Designing a minibinder against General stress protein 26

The target is General stress protein 26, from Bacillales: MSQQDLKSQVMKIISDHKIGVLSTVENNKPHSRYMTFYHEDLTLFTPTKMDTEKTEEIKKNPYVSVLLGYEEKGQSDAYVEVFGSSSINDSQDLKMKYWDEAFNQWFQGPEDPNYVFLQIQPETVRLLNLNGEKPQELNL

The starting binder is: GVAEGVALIAELAGQVVDLVRSSPDKGEPLEARTYKYAMRVYAENRERLATIEDGFDPIAIFLFLLRDAERLLAQ

Predicted starting complex, target first:
Amino acid sequence: MSQQDLKSQVMKIISDHKIGVLSTVENNKPHSRYMTFYHEDLTLFTPTKMDTEKTEEIKKNPYVSVLLGYEEKGQSDAYVEVFGSSSINDSQDLKMKYWDEAFNQWFQGPEDPNYVFLQIQPETVRLLNLNGEKPQELNL
Amino acid sequence: GVAEGVALIAELAGQVVDLVRSSPDKGEPLEARTYKYAMRVYAENRERLATIEDGFDPIAIFLFLLRDAERLLAQ
Repeated sequence: MSQQDLKSQVMKIISDHKIGVLSTVENNKPHSRYMTFYHEDLTLFTPTKMDTEKTEEIKKNPYVSVLLGYEEKGQSDAYVEVFGSSSINDSQDLKMKYWDEAFNQWFQGPEDPNYVFLQIQPETVRLLNLNGEKPQELNL
Repeated sequence: GVAEGVALIAELAGQVVDLVRSSPDKGEPLEARTYKYAMRVYAENRERLATIEDGFDPIAIFLFLLRDAERLLAQ
């Protein structure tokens, strides 16, 4: 498909799926967990608590991968792989934009200094398993 | 691990569904009621859910709980 069509499919999958797998490198070993994701264009944001193991390990090695998509219920199991570099983003604008009532369970409001985002700047983006098609890489 | 986490979330999603089905409709949309009871079930089970946080960020646990409950209610 064209790069324009490919980007549209990638953006649809990212928009439709809030939960994905974040993989980080911790002491030269991979570590993965399910996290929640927001996006602005192809840049991903995931809320997290400051001073966790993952925030400390990202300072040592910022490279991460994210998998989003895969629906066990549907016939299409297309998914997106984002590889990129991560950083801490604690801007108040971002924190207010994505604040959710449920977050009061973990944070003392949207100004809580422990409430931050991992920002993932994409370096490689691939669409996988769209109608059984081969992986396709999006030009960035 | 992830297998224990999936089982725990499924159990608790069943409790959310039970609360939704057994409680009177007070004019709130189903989605809002499901969200409210998911928050309650999460809070009441915080210690058990902490045991699976190696594979699931706490916010992801809540969203899985909510998603599983919504899927069951849609059946």

Every structure and every effect on binding described here is a computed prediction, plausible perhaps, but not measured.

1. Binder Tyr35 hydrogen-bonds to target Asp100 and to the backbone of target Ala102, which it also rests against, while binder Leu63 lies on target Ile19 and Thr36. What happens if we change Tyr35 to Lys and Leu63 to Lys? Prediction: The mutant is a better predicted binder and becomes the current lead. Both lysines form salt bridges with target Asp100, and Lys63 keeps the leucine's contacts. Charge pairing may explain the gain, but neither change can be credited alone.

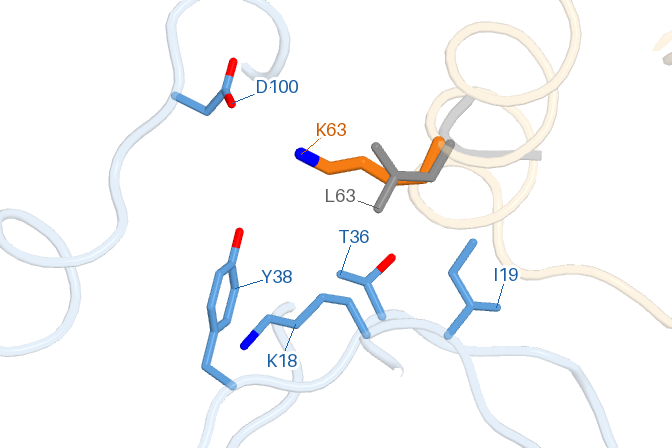
Leu63 to Lys, with the old side chain gray, the new one orange, and target Lys18, Ile19, Thr36, Tyr38 and Asp100 blue. Throughout, dashed lines are the polar contacts of just the one model drawn; some don't hold up in repeat predictions, and the text doesn't count them.

2. Arg67, in the binder's third helix, has no lasting contact with the target. Does changing Arg67 to Asn matter? Prediction: Predicted binding is about the same, so the current lead stays. The asparagine grazes target Ile19, and binder Lys63 loses its salt bridge to target Asp100, which suggests that this bridge is not essential.

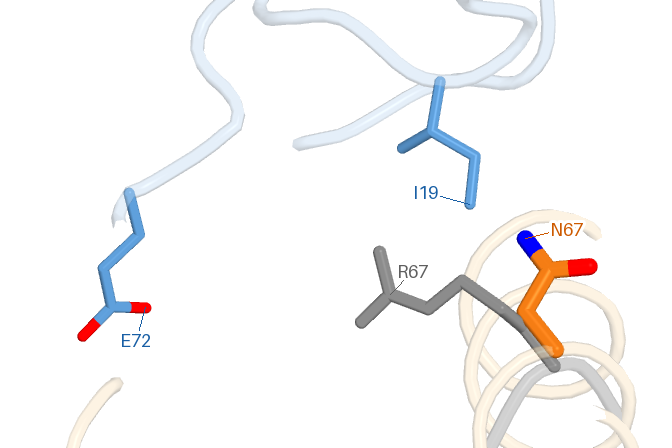
Arg67 to Asn, with target Ile19 and Glu72.

3. Met39, in the binder's second helix, sits against target Glu101, Ala102 and Gln105, and Ala60, in its third, against target Tyr34 and Met35. What follows from changing Met39 to Asn and Ala60 to Ile? Prediction: This is a far poorer predicted binder, and both changes are dropped. It cannot be placed reliably on the target, so there are no new contacts to interpret. Lost nonpolar contact at 39 and crowding at 60 are both possible causes.

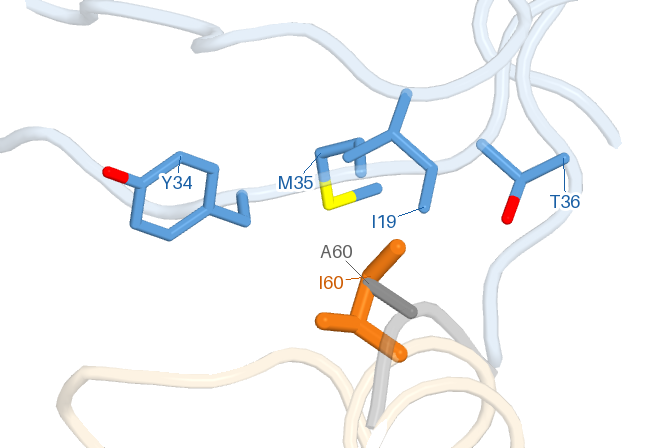
Ala60 to Ile, with target Ile19, Tyr34, Met35 and Thr36.

4. Binder Lys63 touches target Ile19 and Thr36 and pairs with target Asp100. What if we reverse its charge, changing Lys63 to Asp? Prediction: We get a better predicted binder, which takes over as the current lead. Asp63 still touches target Ile19 and now hydrogen-bonds to target Thr36. A short side chain accepting a bond from the threonine hydroxyl may suit this spot better than a long, flexible one reaching for a charge.

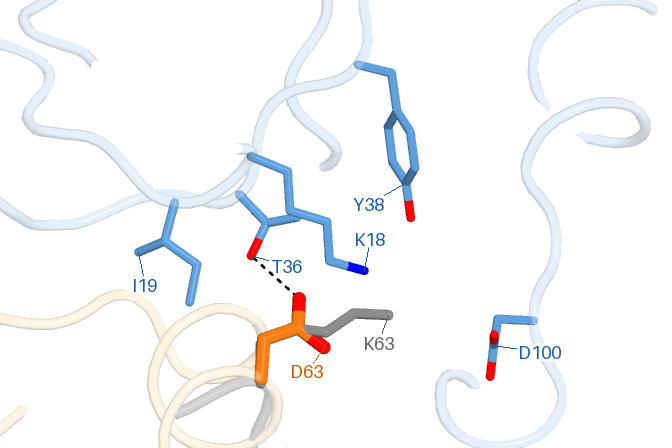
Lys63 to Asp, with target Lys18, Ile19, Thr36, Tyr38 and Asp100.

5. Asp57, in the loop before the binder's third helix, touches target Met35 and shares a backbone hydrogen bond with target Tyr34. How does Asp57 to Arg fare? Prediction: It is a poorer predicted binder, and the aspartate stays. The arginine keeps both contacts and adds one with target Arg33, but its positive charge lies near target Arg33 and Lys54. Repulsion is the likely cost.

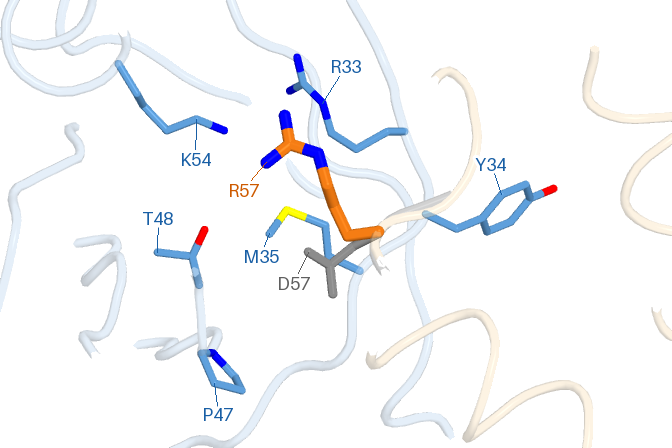
Asp57 to Arg, with target Arg33, Tyr34, Met35, Pro47, Thr48 and Lys54.

6. Ala43, in the binder's second helix, only just reaches target Gln105. What does Ala43 to Leu do? Prediction: The mutant is a comparable predicted binder and is not kept. Leucine makes fuller contact with target Gln105, but covering more of this polar side chain seems to earn little.

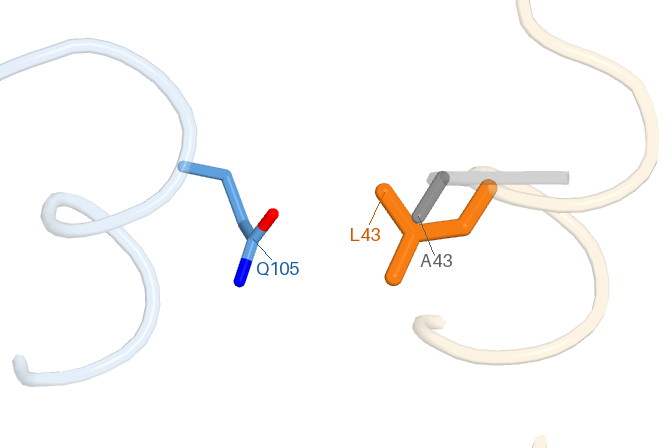
Ala43 to Leu, with target Gln105.

7. Val6, in the binder's first helix, makes no consistent target contact, and Asp54, near the end of its second, brushes target Ser32 and Arg33. What about Val6 to Phe together with Asp54 to Glu? Prediction: The pair gives a better predicted binder, now the current lead. Phe6 reaches target Tyr34, while Glu54 has the same faint contacts as the aspartate. The meeting of two aromatic rings is a plausible reason, though this mutant does not separate the changes.

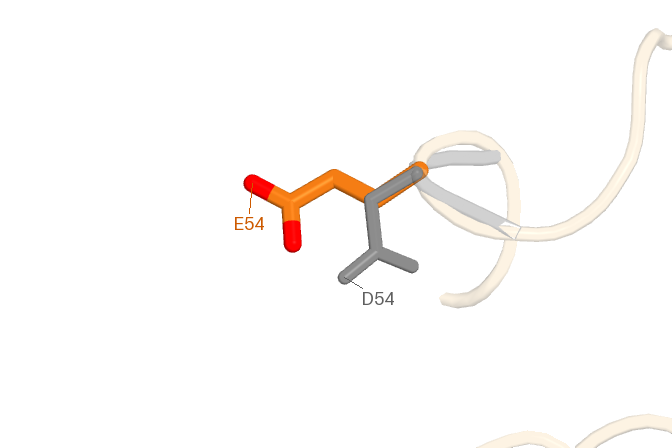
Asp54 to Glu, with no target residue near enough to be drawn.

8. Binder Met39 lies against target Glu101 and Ala102, and binder Glu54 skims target Ser32 and Arg33. Where do Met39 to Leu and Glu54 to Tyr take us? Prediction: The result is a poorer predicted binder, so the current lead stands. Leu39 touches target Ala102 and Gln105 but misses Glu101, and Tyr54 grazes only target Ser32. Binder Arg46 gains a hydrogen bond to target Gln105. The loss may reflect leucine's branched shape, or the removal of a negative charge near target Arg33.

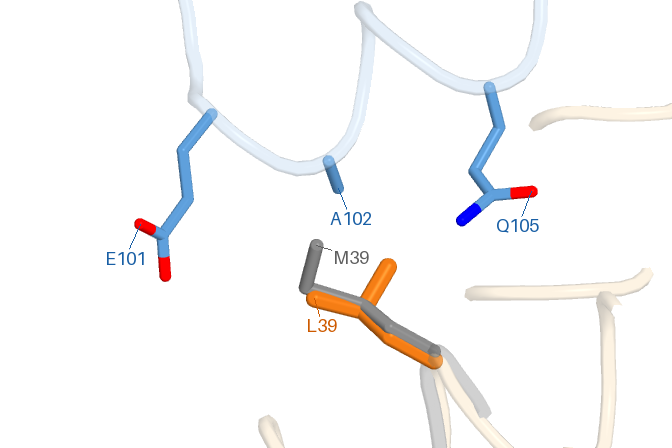
Met39 to Leu, with target Glu101, Ala102 and Gln105.

9. Binder Ala43 lightly touches target Gln105, and binder Arg46, a helical turn along, hydrogen-bonds to that glutamine's backbone. What do you expect from Ala43 to Gly with Arg46 to Lys? Prediction: Predicted binding hardly moves, and neither change is carried forward. Both contacts survive, presumably because lysine can also donate the hydrogen bond and the alanine's methyl group contributes little.

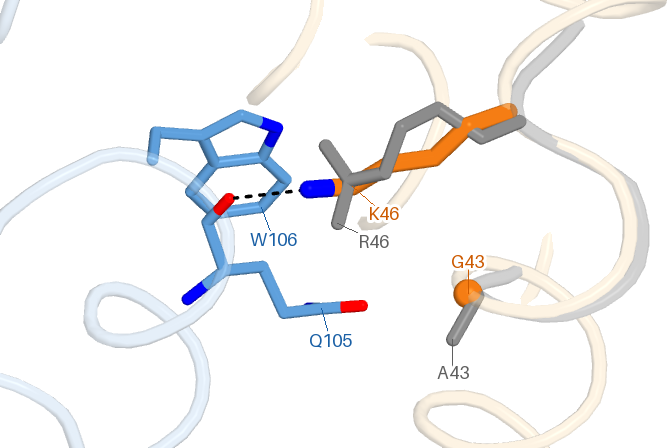
Arg46 to Lys and Ala43 to Gly, with target Gln105 and Trp106.

10. Binder Phe6 leans on target Tyr34, and binder Ala43 sits at the edge of target Gln105. What is the effect of Phe6 to Val plus Ala43 to Val? Prediction: This mutant is a poorer predicted binder and is set aside. Val6 no longer holds a target contact, Val43 rests on target Gln105, and binder Met39 loses target Glu101. Since position 43 tolerates leucine and glycine, the missing ring at 6 is the likelier cause, though valine at 43 is not tested alone.

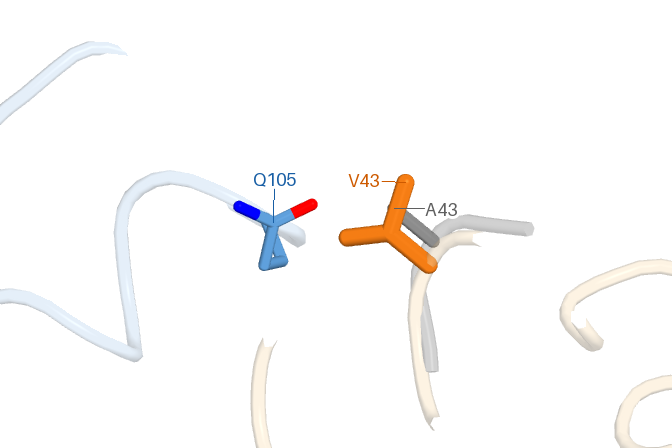
Ala43 to Val, with target Gln105.

11. In the binder's third helix, Phe64 covers target Ile19 and Tyr34, and Arg71 forms a salt bridge with target Glu72. How do Phe64 to Asp and Arg71 to Lys play out? Prediction: They make a poorer predicted binder, and the current lead remains. Asp64 touches only target Ile19, and Lys71 trades the bridge for a glancing contact with target Glu71. Binder Val2 now meets target Tyr34. Placing a charge on a nonpolar patch, losing the bridge, or both could be responsible.

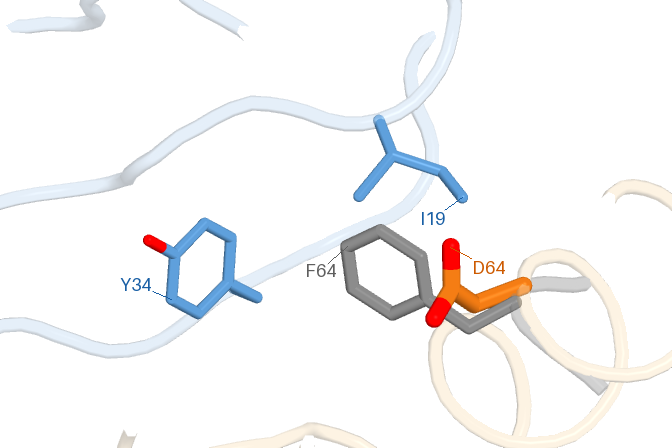
Phe64 to Asp, with target Ile19 and Tyr34.

12. Binder Arg46 bonds to the backbone of target Gln105, and Pro58, which opens the binder's third helix, rests on target Trp106. What if we change Arg46 to Ser and Pro58 to Ile? Prediction: A poorer predicted binder results, and we keep neither change. Ser46 has no stable target contact, while Ile58 still meets target Trp106. Binder Asp57 gains a hydrogen bond to target Thr48, and binder Ile59 a contact with target Thr36. Either the lost backbone bond or the loss of proline's rigidity might outweigh these additions.

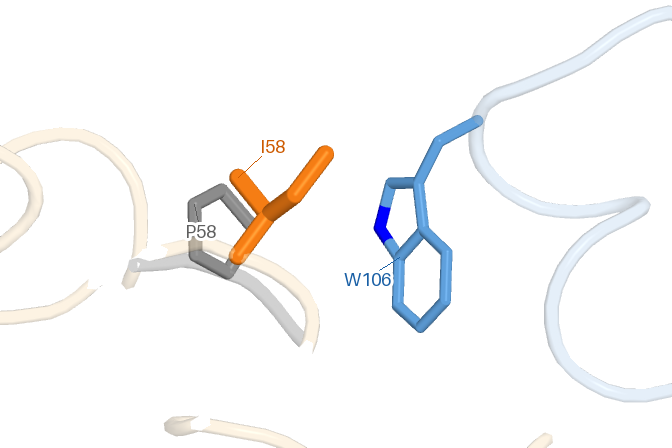
Pro58 to Ile, with target Trp106.

13. Binder Pro58 touches target Trp106, and binder Phe64 touches target Ile19 and Tyr34. What comes of Pro58 to Trp with Phe64 to Leu? Prediction: The mutant is a poorer predicted binder and goes no further. Trp58 reaches target Lys49 as well as Trp106, but Leu64 holds only target Ile19. Proline often suits the start of a helix, and leucine gives up the contact with target Tyr34, so either change could be at fault.

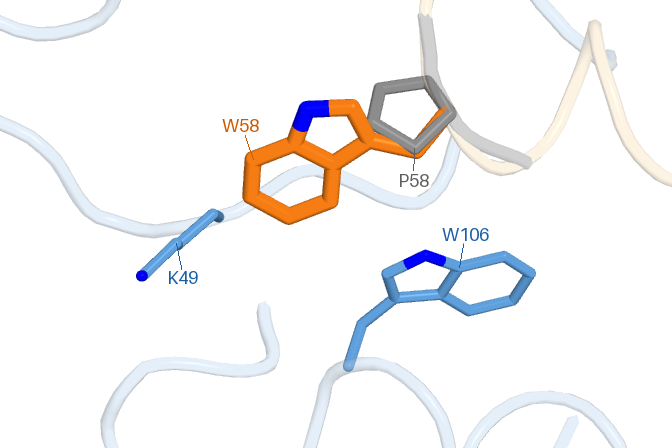
Pro58 to Trp, with target Lys49 and Trp106.

14. Binder Lys35 pairs with target Asp100, and binder Phe62 lies across target Ala102 and Trp106. How does the design respond to Lys35 to Phe and Phe62 to Val? Prediction: It becomes a poorer predicted binder, leaving the current lead in place. Phe35 touches target Glu101 and Ala102 but cannot form the salt bridge, and Val62 keeps only target Trp106. Binder Met39 loses target Glu101, although binder Arg46 and Ile59 gain contacts with target Gln105 and Thr36, respectively. The lost charge pair or the smaller side chain at 62 may explain the drop.

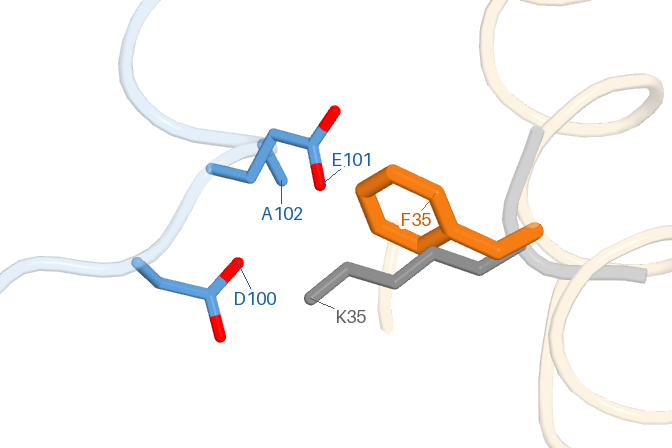
Lys35 to Phe, with target Asp100, Glu101 and Ala102.

15. Take binder Phe62 again, against target Ala102 and Trp106. What does Phe62 to Ser do by itself? Prediction: This is a similar predicted binder, and the current lead is retained. Serine still touches target Trp106, though not Ala102. The ring appears dispensable, which points toward Lys35 to Phe as the trouble in mutant 14, although serine and valine need not behave alike.

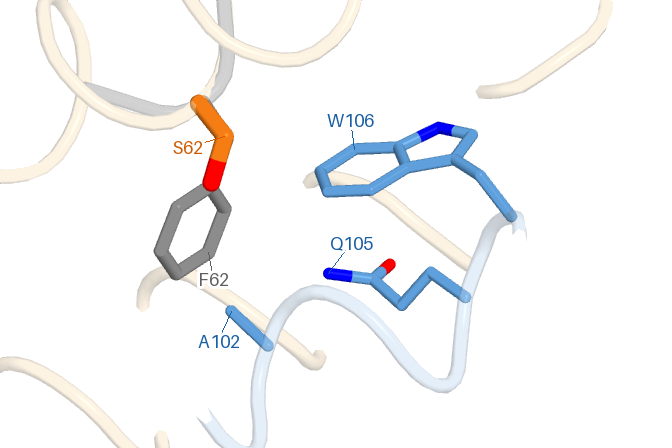
Phe62 to Ser, with target Ala102, Gln105 and Trp106.

16. Return to binder Arg46 and its hydrogen bond to the backbone of target Gln105. What happens with Arg46 to Ser alone? Prediction: Predicted binding is essentially unchanged, and the change is not adopted. Serine makes no regular contact with the target, so the bond seems to be worth little. That implicates Pro58 to Ile in mutant 12, perhaps through backbone shape, since the contact with target Trp106 survives there.

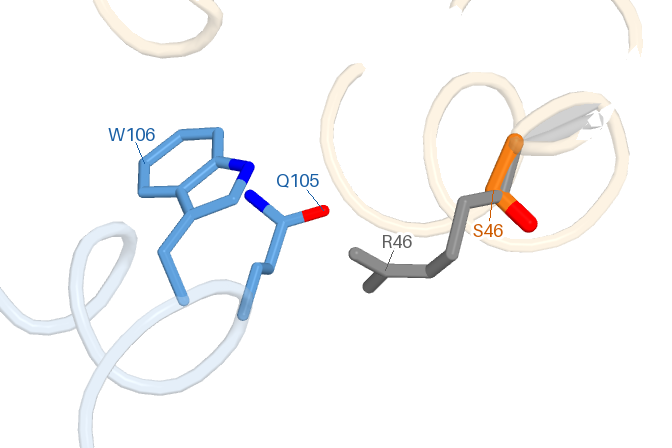
Arg46 to Ser, with target Gln105 and Trp106.

17. Binder Ala60 faces Tyr34 and Met35 on a target strand, touching both. What do you expect from Ala60 to Phe? Prediction: The mutant is a far poorer predicted binder, and alanine stays. Phe60 keeps both contacts and adds target Ile19, but binder Asp63 loses target Ile19 and binder Phe64 loses target Tyr34. The large ring probably wedges its neighbours off the surface. Crowding would also fit mutant 3, which has isoleucine here.

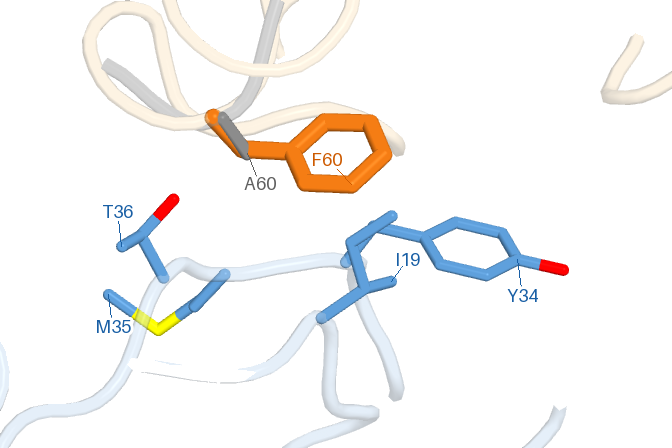
Ala60 to Phe, with target Ile19, Tyr34, Met35 and Thr36.

The best design overall is mutant 7, which differs from the start by Val6 to Phe, Tyr35 to Lys, Asp54 to Glu and Leu63 to Asp. It is a far better predicted binder than the start, and its interface is modelled with confidence.

Its sequence is: GVAEGFALIAELAGQVVDLVRSSPDKGEPLEARTKKYAMRVYAENRERLATIEEGFDPIAIFDFLLRDAERLLAQ

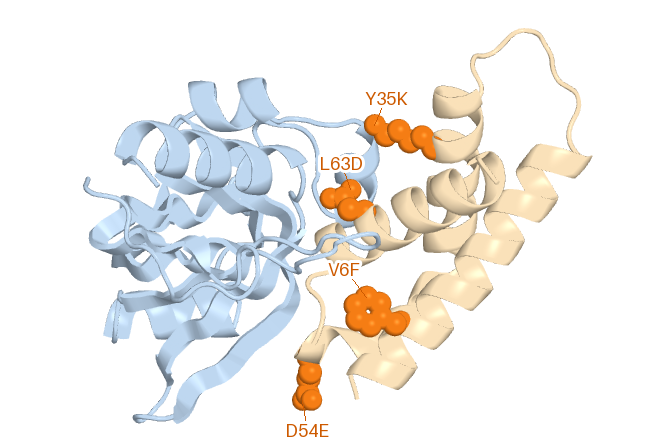
The whole final complex, with the target pale blue, the binder pale orange and the side chains that differ from the start as orange spheres.

So what does this target want from a binder? Over the strands bearing target Ile19, Tyr34, Met35 and Thr36, the predictions favor a small alanine at binder position 60 and a short hydrogen-bond acceptor, aspartate, at 63. They also favor aromatic rings at binder positions 6 and 64 against target Tyr34, though that evidence comes from paired changes. Binder Gly55 and Asp57 hold the backbone of target Tyr34, and the negative charge of Asp57 pairs with target Lys54.

Around target Trp106, the favored design places binder Tyr42, Pro58 and Ile59. Proline appears preferred at 58, while the other two are never varied, so their role rests on modelled contacts alone. Nearby, paired changes suggest keeping binder Lys35 opposite target Asp100 and the flexible binder Met39 against target Glu101 and Ala102. Binder positions 43, 46, 62 and 67 each tolerate the single change tried.

The predictions argue against bulk at binder position 60 above all, and against positive charge at 57 beside target Arg33 and Lys54. They also caution against stripping aromatic cover from target Tyr34, or enlarging a side chain merely because it would touch more of the target.